A binder for this site has to cover water-shy side chains while accommodating the polar and charged ones scattered among them. The target, a DUF6303 family protein from Streptomyces, presents this mixture on a set of strands and their flanking loops. All structures and binding changes described here came from computer prediction, not from measurement.

Target sequence: MNARTLTAQFSSNGGAWRLYVVVPGAPDWPAFRWESTDSVPAVAERRAVLAALGFEPLAGAEWSWTEDSQDPDDDSTPPVLIAALPVREAVPV

Starting minibinder, 87 residues: MKKILSASEALDAIIEFLMKEADNPENGSDLQKLIIKANAIIEQYKTKDYDEAKNLYKKLIKELEKFIKDKNLKISEKIMMILKLSN

Here is the predicted structure of the unmutated complex.
């Protein structure tokens, strides 16, 4: 039985990064939240969090970044940064 | 059919609509960006970041309306209601 493909997202809100796996229809999504930090969590750290949540990236997948804005009429507001990665449930070896 | 949708229910419906339209490869990349933004708004509601979520939701609705118009997409009654109630 093949594991289905899901989307993991990694986004910042006010300098605090969070990672979550979108599970359509679920009331709660697997998630992890970093404490406020001066730096963006590294790709290896994000992968470790995904593994701890029970997921792994699809082979060759890389994080894809999208930018949003809180107020389209005020360019001085910090952007909302969102990254996405295709993942699957980790299969026991 | 007169039930007022919560923001989370409206976002779920929007994502379902966008995922069906993303099966068309001509629309796929633009739609994925909207889906990614919608998911982020849902997460903000789940973590109780309501003021920020409301602002991004209003922006998402405007972007969705523009995308639907620009691509001449057919929309369901549910999506039409969401667009009307969110204005």

The binder's second helix lay across the target's strands and reached W29 in a loop, while its third helix ran past the target's D68 and P72. Each trial altered the best design so far, called the parent.

The first trial, I42V, left predicted affinity about the same. This second-helix position rested against the target's W29 with either side chain, so the extra carbon of isoleucine seemed dispensable.

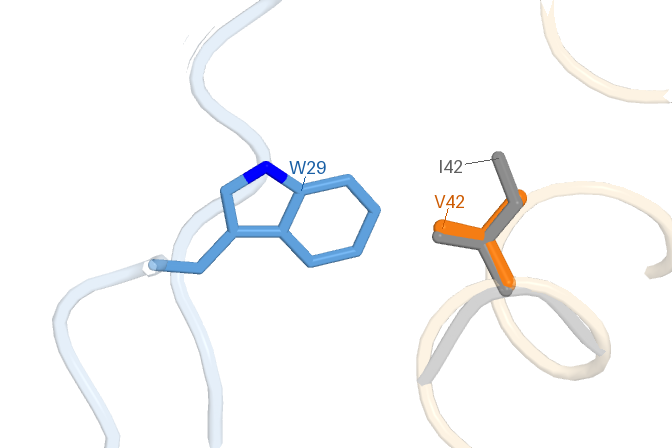
I42V beside target W29, with the old side chain in gray, the new one in orange and target residues in blue. These views use one predicted model apiece and draw its polar contacts as dashes; the description keeps to bonds found in a majority of the models.

N39L made the modelled interaction much weaker. In the parent, N39 hydrogen-bonded to the target's Q9 and lay against Q9 and V22. Leucine cannot form that bond, which may have mattered in this parent, but the variant had no reliable placement from which to judge.

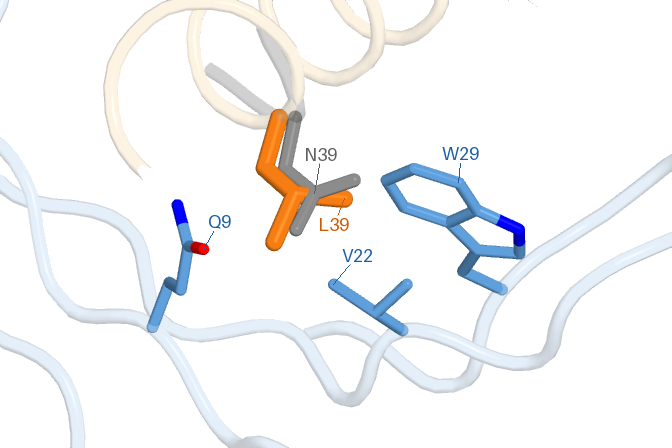
N39L laid onto the parent's pose, with target Q9, V22 and W29.

With I36K, predicted affinity fell sharply. The binder's I36 had covered the target's I82 and A84 and made a backbone hydrogen bond to Q9. The variant could not be placed with confidence, plausibly because a long, charged side chain suits that nonpolar patch poorly.

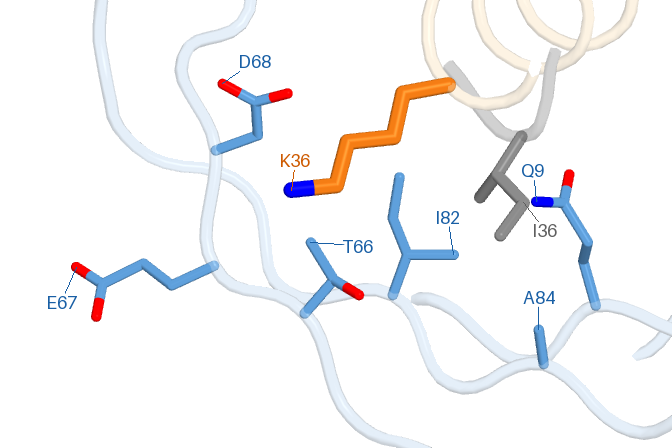
I36K with target Q9, T66, D68, I82 and A84.

E43A+Q44L made little difference to the calculation. Alanine at binder position 43 still touched the target's Y20 and W29, while position 44 only grazed N13 and R18 before and after. Neither original side chain appeared essential here.

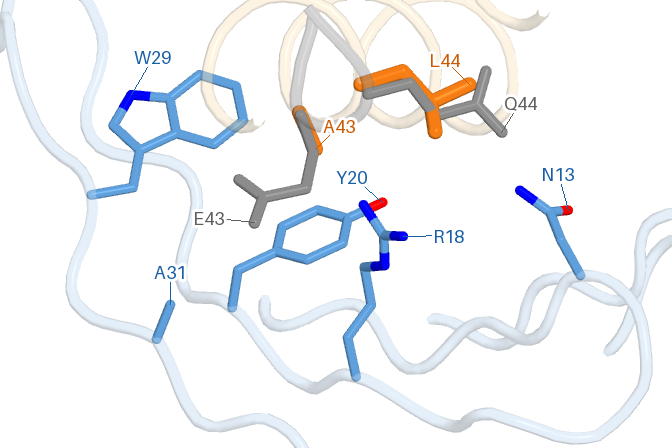
E43A+Q44L with target N13, R18, Y20 and W29.

K46M was strongly disfavored by the calculation. The binder's K46 had lain along the target's W29 and hydrogen-bonded to the backbone of P27. Methionine keeps the length but lacks the amino group. This parent may have relied on that polar contact, although the variant's pose was too uncertain to tell.

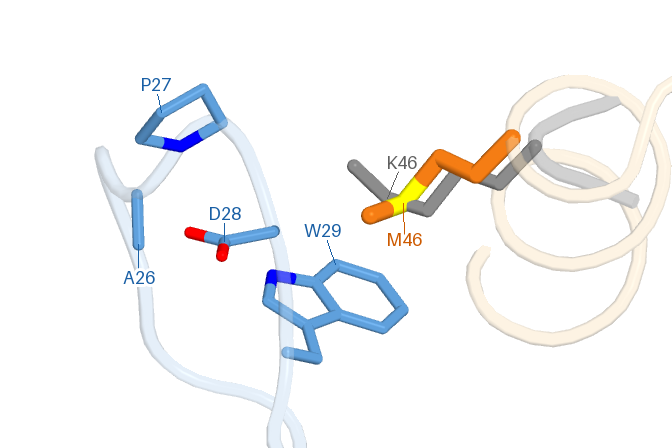
K46M with target A26, P27, D28 and W29.

N39Q+A40L was a far poorer predicted binder. It lengthened the side chain bonded to the target's Q9 and enlarged the alanine facing I82. No dependable pose emerged, and the loss could not be assigned to either change.

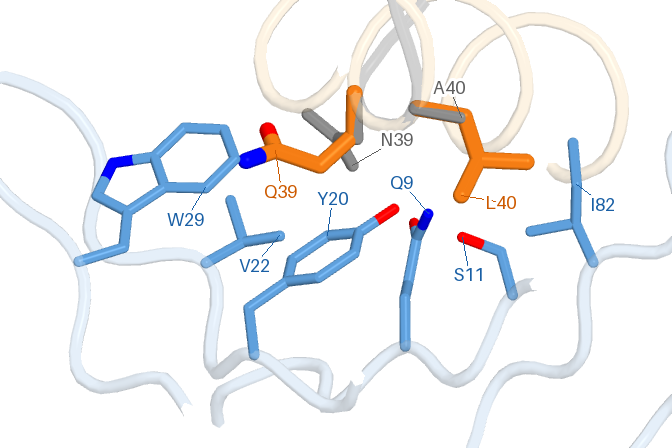
N39Q+A40L laid onto the parent's pose, with target Q9, Y20, V22 and I82.

K37E brought a large decrease in predicted affinity. The binder's K37 had rested on the target's T66 and D68, forming a salt bridge with the latter. Glutamate would put two negative charges side by side, so repulsion is a likely cause, though the variant's position remained unresolved.

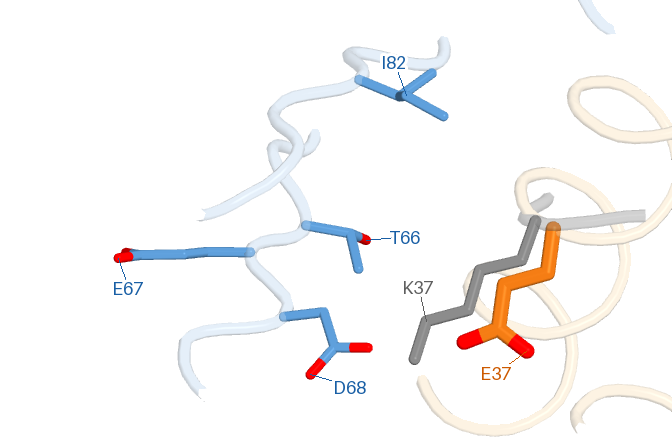
K37E with target T66, E67, D68 and I82.

E52L strengthened the modelled interaction and became the parent. On the third helix, E52 had hydrogen-bonded to the target's N13, whereas leucine settled against Q70. The binder's E43 gained a salt bridge to R18, and its L56 reached D68. Meanwhile, K37 lost its salt bridge to the target's D68, and T47 and D49 lost their polar links to R18. A nonpolar side chain may have let the helices sit better, though the gain cannot be traced to one contact.

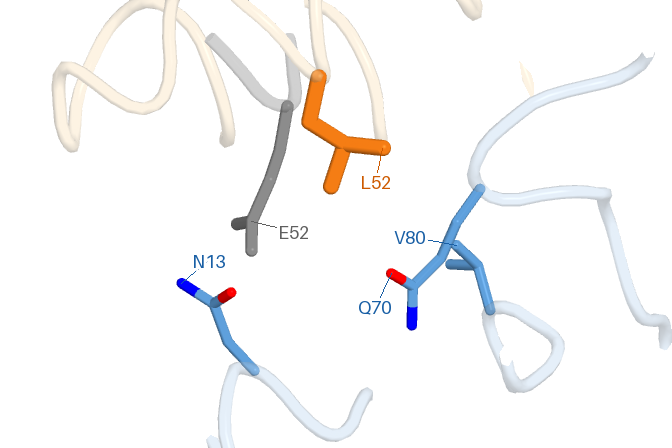
E52L with target N13, Q70 and V80.

On this new parent, K46I left predicted affinity essentially unchanged and was not kept. Isoleucine stayed against the target's W29 but gave up lysine's hydrogen bonds to the A26 and P27 backbone, while the binder's N55 picked up one to the backbone of Q70. The amino group was therefore dispensable here, and the contacts did not explain why methionine had fared so poorly earlier.

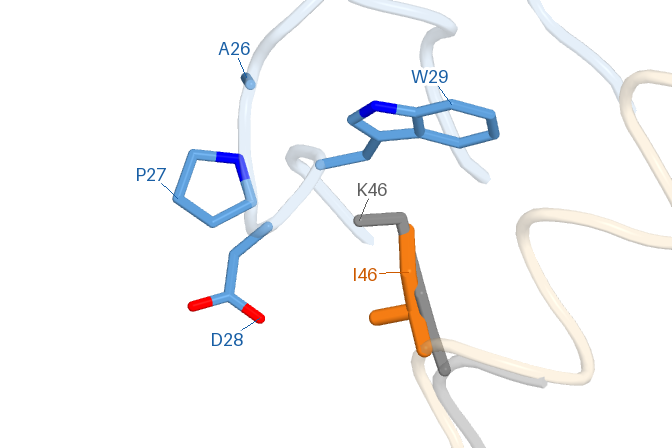
K46I with target A26, P27, D28 and W29.

N39L, tried again with L52 in place, was about as good a predicted binder as the parent, which was retained. Leucine lost the hydrogen bond to the target's Q9 but still covered Q9 and V22, and the binder's L52 also touched V80. The same change had been very costly before, suggesting that the interface could now better afford to lose a polar contact.

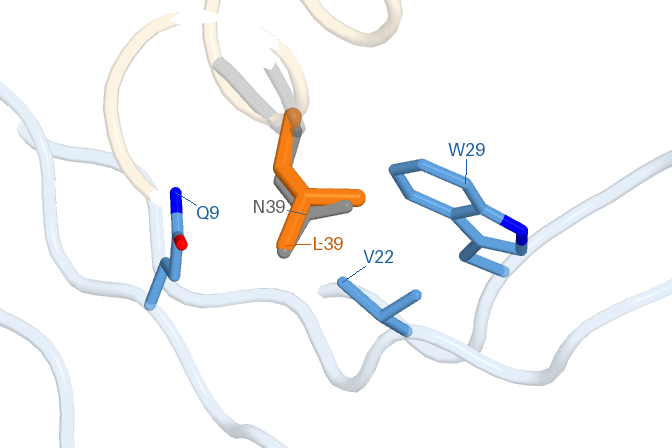
N39L with target Q9, V22 and W29.

E43G lowered predicted affinity. The binder's E43 had paired with the target's R18 and leaned on Y20, while glycine hardly reached R18 or W29. New hydrogen bonds from binder Q44 and N55 did not compensate. Since alanine had been tolerated earlier, lost packing or glycine's tendency to loosen a helix seemed likelier causes than lost charge alone.

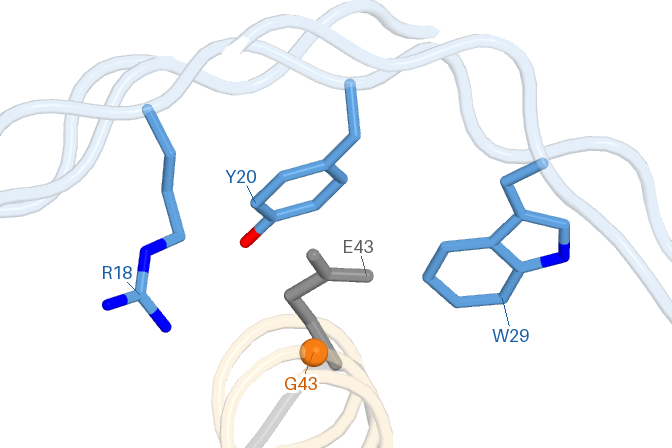
E43G with target R18, Y20 and W29.

The calculation was indifferent to N39W+K46N, and the pair was set aside. Tryptophan gave up the hydrogen bond to the target's Q9 but spread over T7, Q9 and V22. Asparagine at binder position 46 largely lost touch with P27 and W29. A gain at one position could have masked a loss at the other.

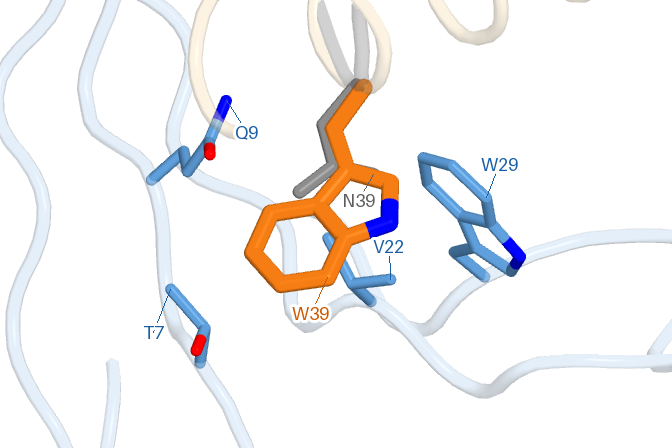
N39W with target T7, Q9, V22 and W29.

A40H increased predicted affinity and joined E52L in the parent. Like alanine, histidine sat against the target's I82, and its ring may have filled the space better while offering polar atoms to the mixed surroundings. Elsewhere, the binder's K33 gained contact with T66 and its K59 with D68, while N39 stopped packing against Q9.

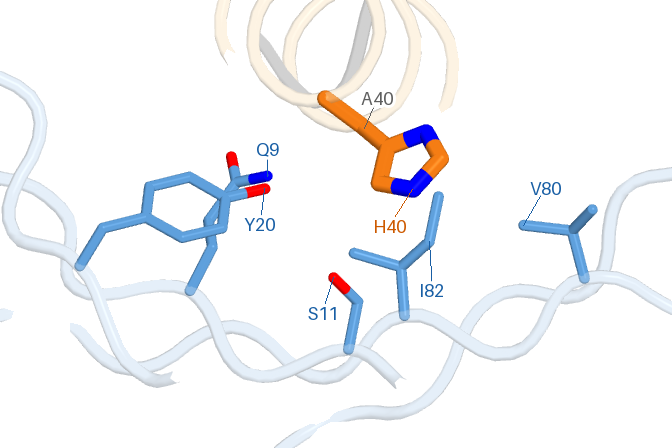
A40H with target Q9, S11, Y20, V80 and I82.

K59I had no clear effect on the modelled interaction and was not carried forward. On the third helix, lysine had formed a salt bridge with the target's D68 and touched P72. Isoleucine lay against S69 and P72 instead, so the bridge appeared replaceable.

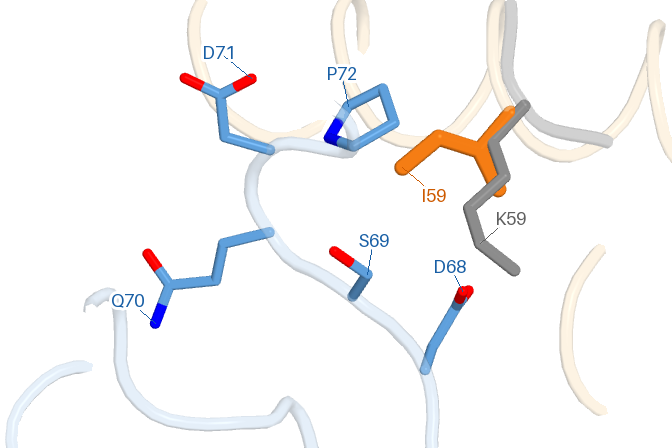
K59I with target D68, S69, Q70 and P72.

Predicted affinity also held steady with E43I, leaving the parent in place. Isoleucine traded the salt bridge to the target's R18 for packing on W29 and kept the contact with Y20. Together with the alanine and glycine results, this suggested that binder position 43 needed a side chain more than a charge.

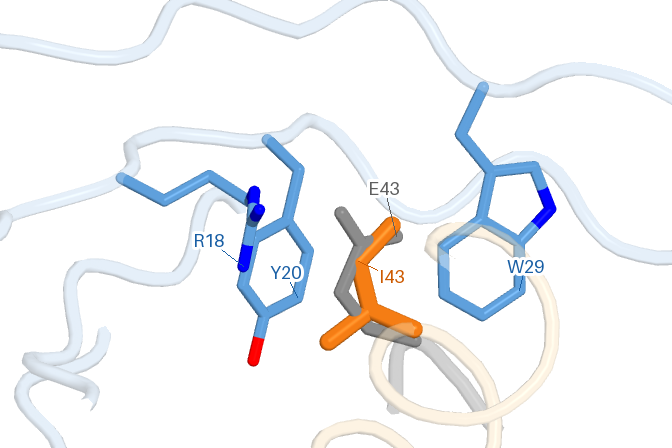
E43I with target R18, Y20 and W29.

I42W was a poorer predicted binder than the parent. The new tryptophan still met the target's W29, so the contacts offered no clear explanation. Given that valine had been tolerated, the large ring may simply have been awkward to accommodate.

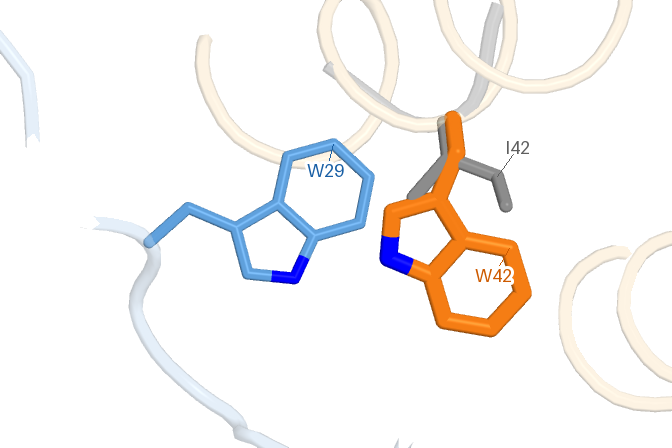
I42W with target W29.

I36T+K59G was favored by the calculation, and both changes were kept. Threonine, branched like isoleucine but smaller, retained the backbone hydrogen bond to the target's Q9 and the contact with I82, while letting go of A84. Glycine gave up the salt bridge to D68 and only brushed P72. The binder's K58 now lay against P72, and both K58 and K62 formed salt bridges with the target's D73. Shorter side chains may have let the third helix approach that loop, but neither change was tested alone.

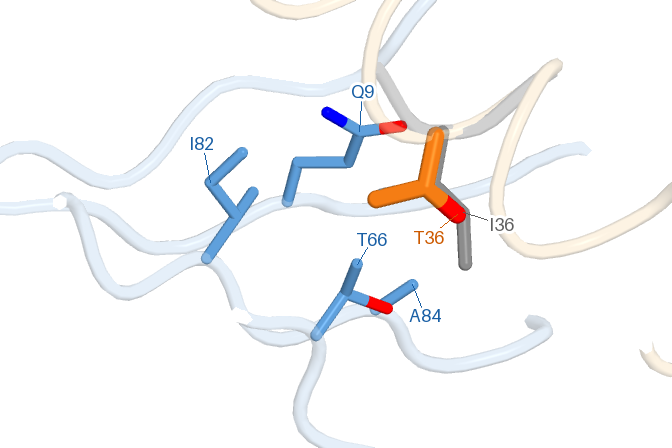
I36T with target Q9, T66, I82 and A84.

That variant was the best overall. With I36T+A40H+E52L+K59G, it was a much better predicted binder than the starting design, and its interface was modelled with confidence.

Final sequence: MKKILSASEALDAIIEFLMKEADNPENGSDLQKLITKANHIIEQYKTKDYDLAKNLYKGLIKELEKFIKDKNLKISEKIMMILKLSN

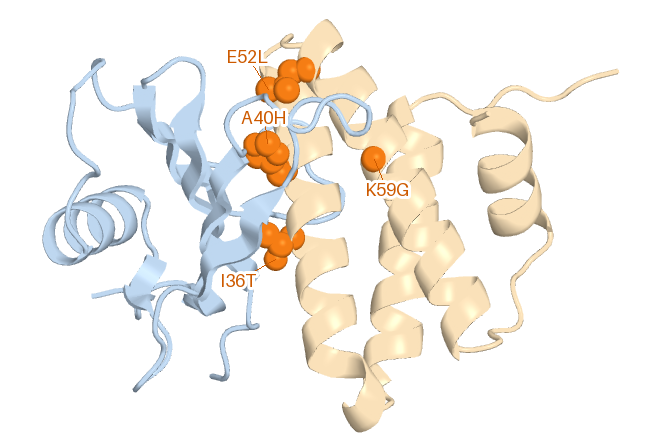
The final complex, with the target in pale blue, the binder in pale orange and side chains that differ from the start as orange spheres.

For this target, the predictions favor a helix that covers I82 with a compact, uncharged side chain at binder position 36 and histidine at 40. They favor lysine at 37, which was again paired with the target's D68 in the final design. Toward the target's Y20 and W29, they favor a modest aliphatic residue at 42 and a side chain at 43, where glutamate, alanine and isoleucine all served. Binder N39, bonded to Q9, and K46, bonded to the backbone of P27, are the safer choices, since replacements were tolerated only once L52 was present.

On the third helix, the predictions favor leucine at 52 against the target's Q70. The best model also placed lysines 58 and 62 beside the target's D73, although these were never varied, and it needed no charge at 59. The choices to avoid, by the calculation, are lysine at 36, glutamate at 37, tryptophan at 42 and glycine at 43.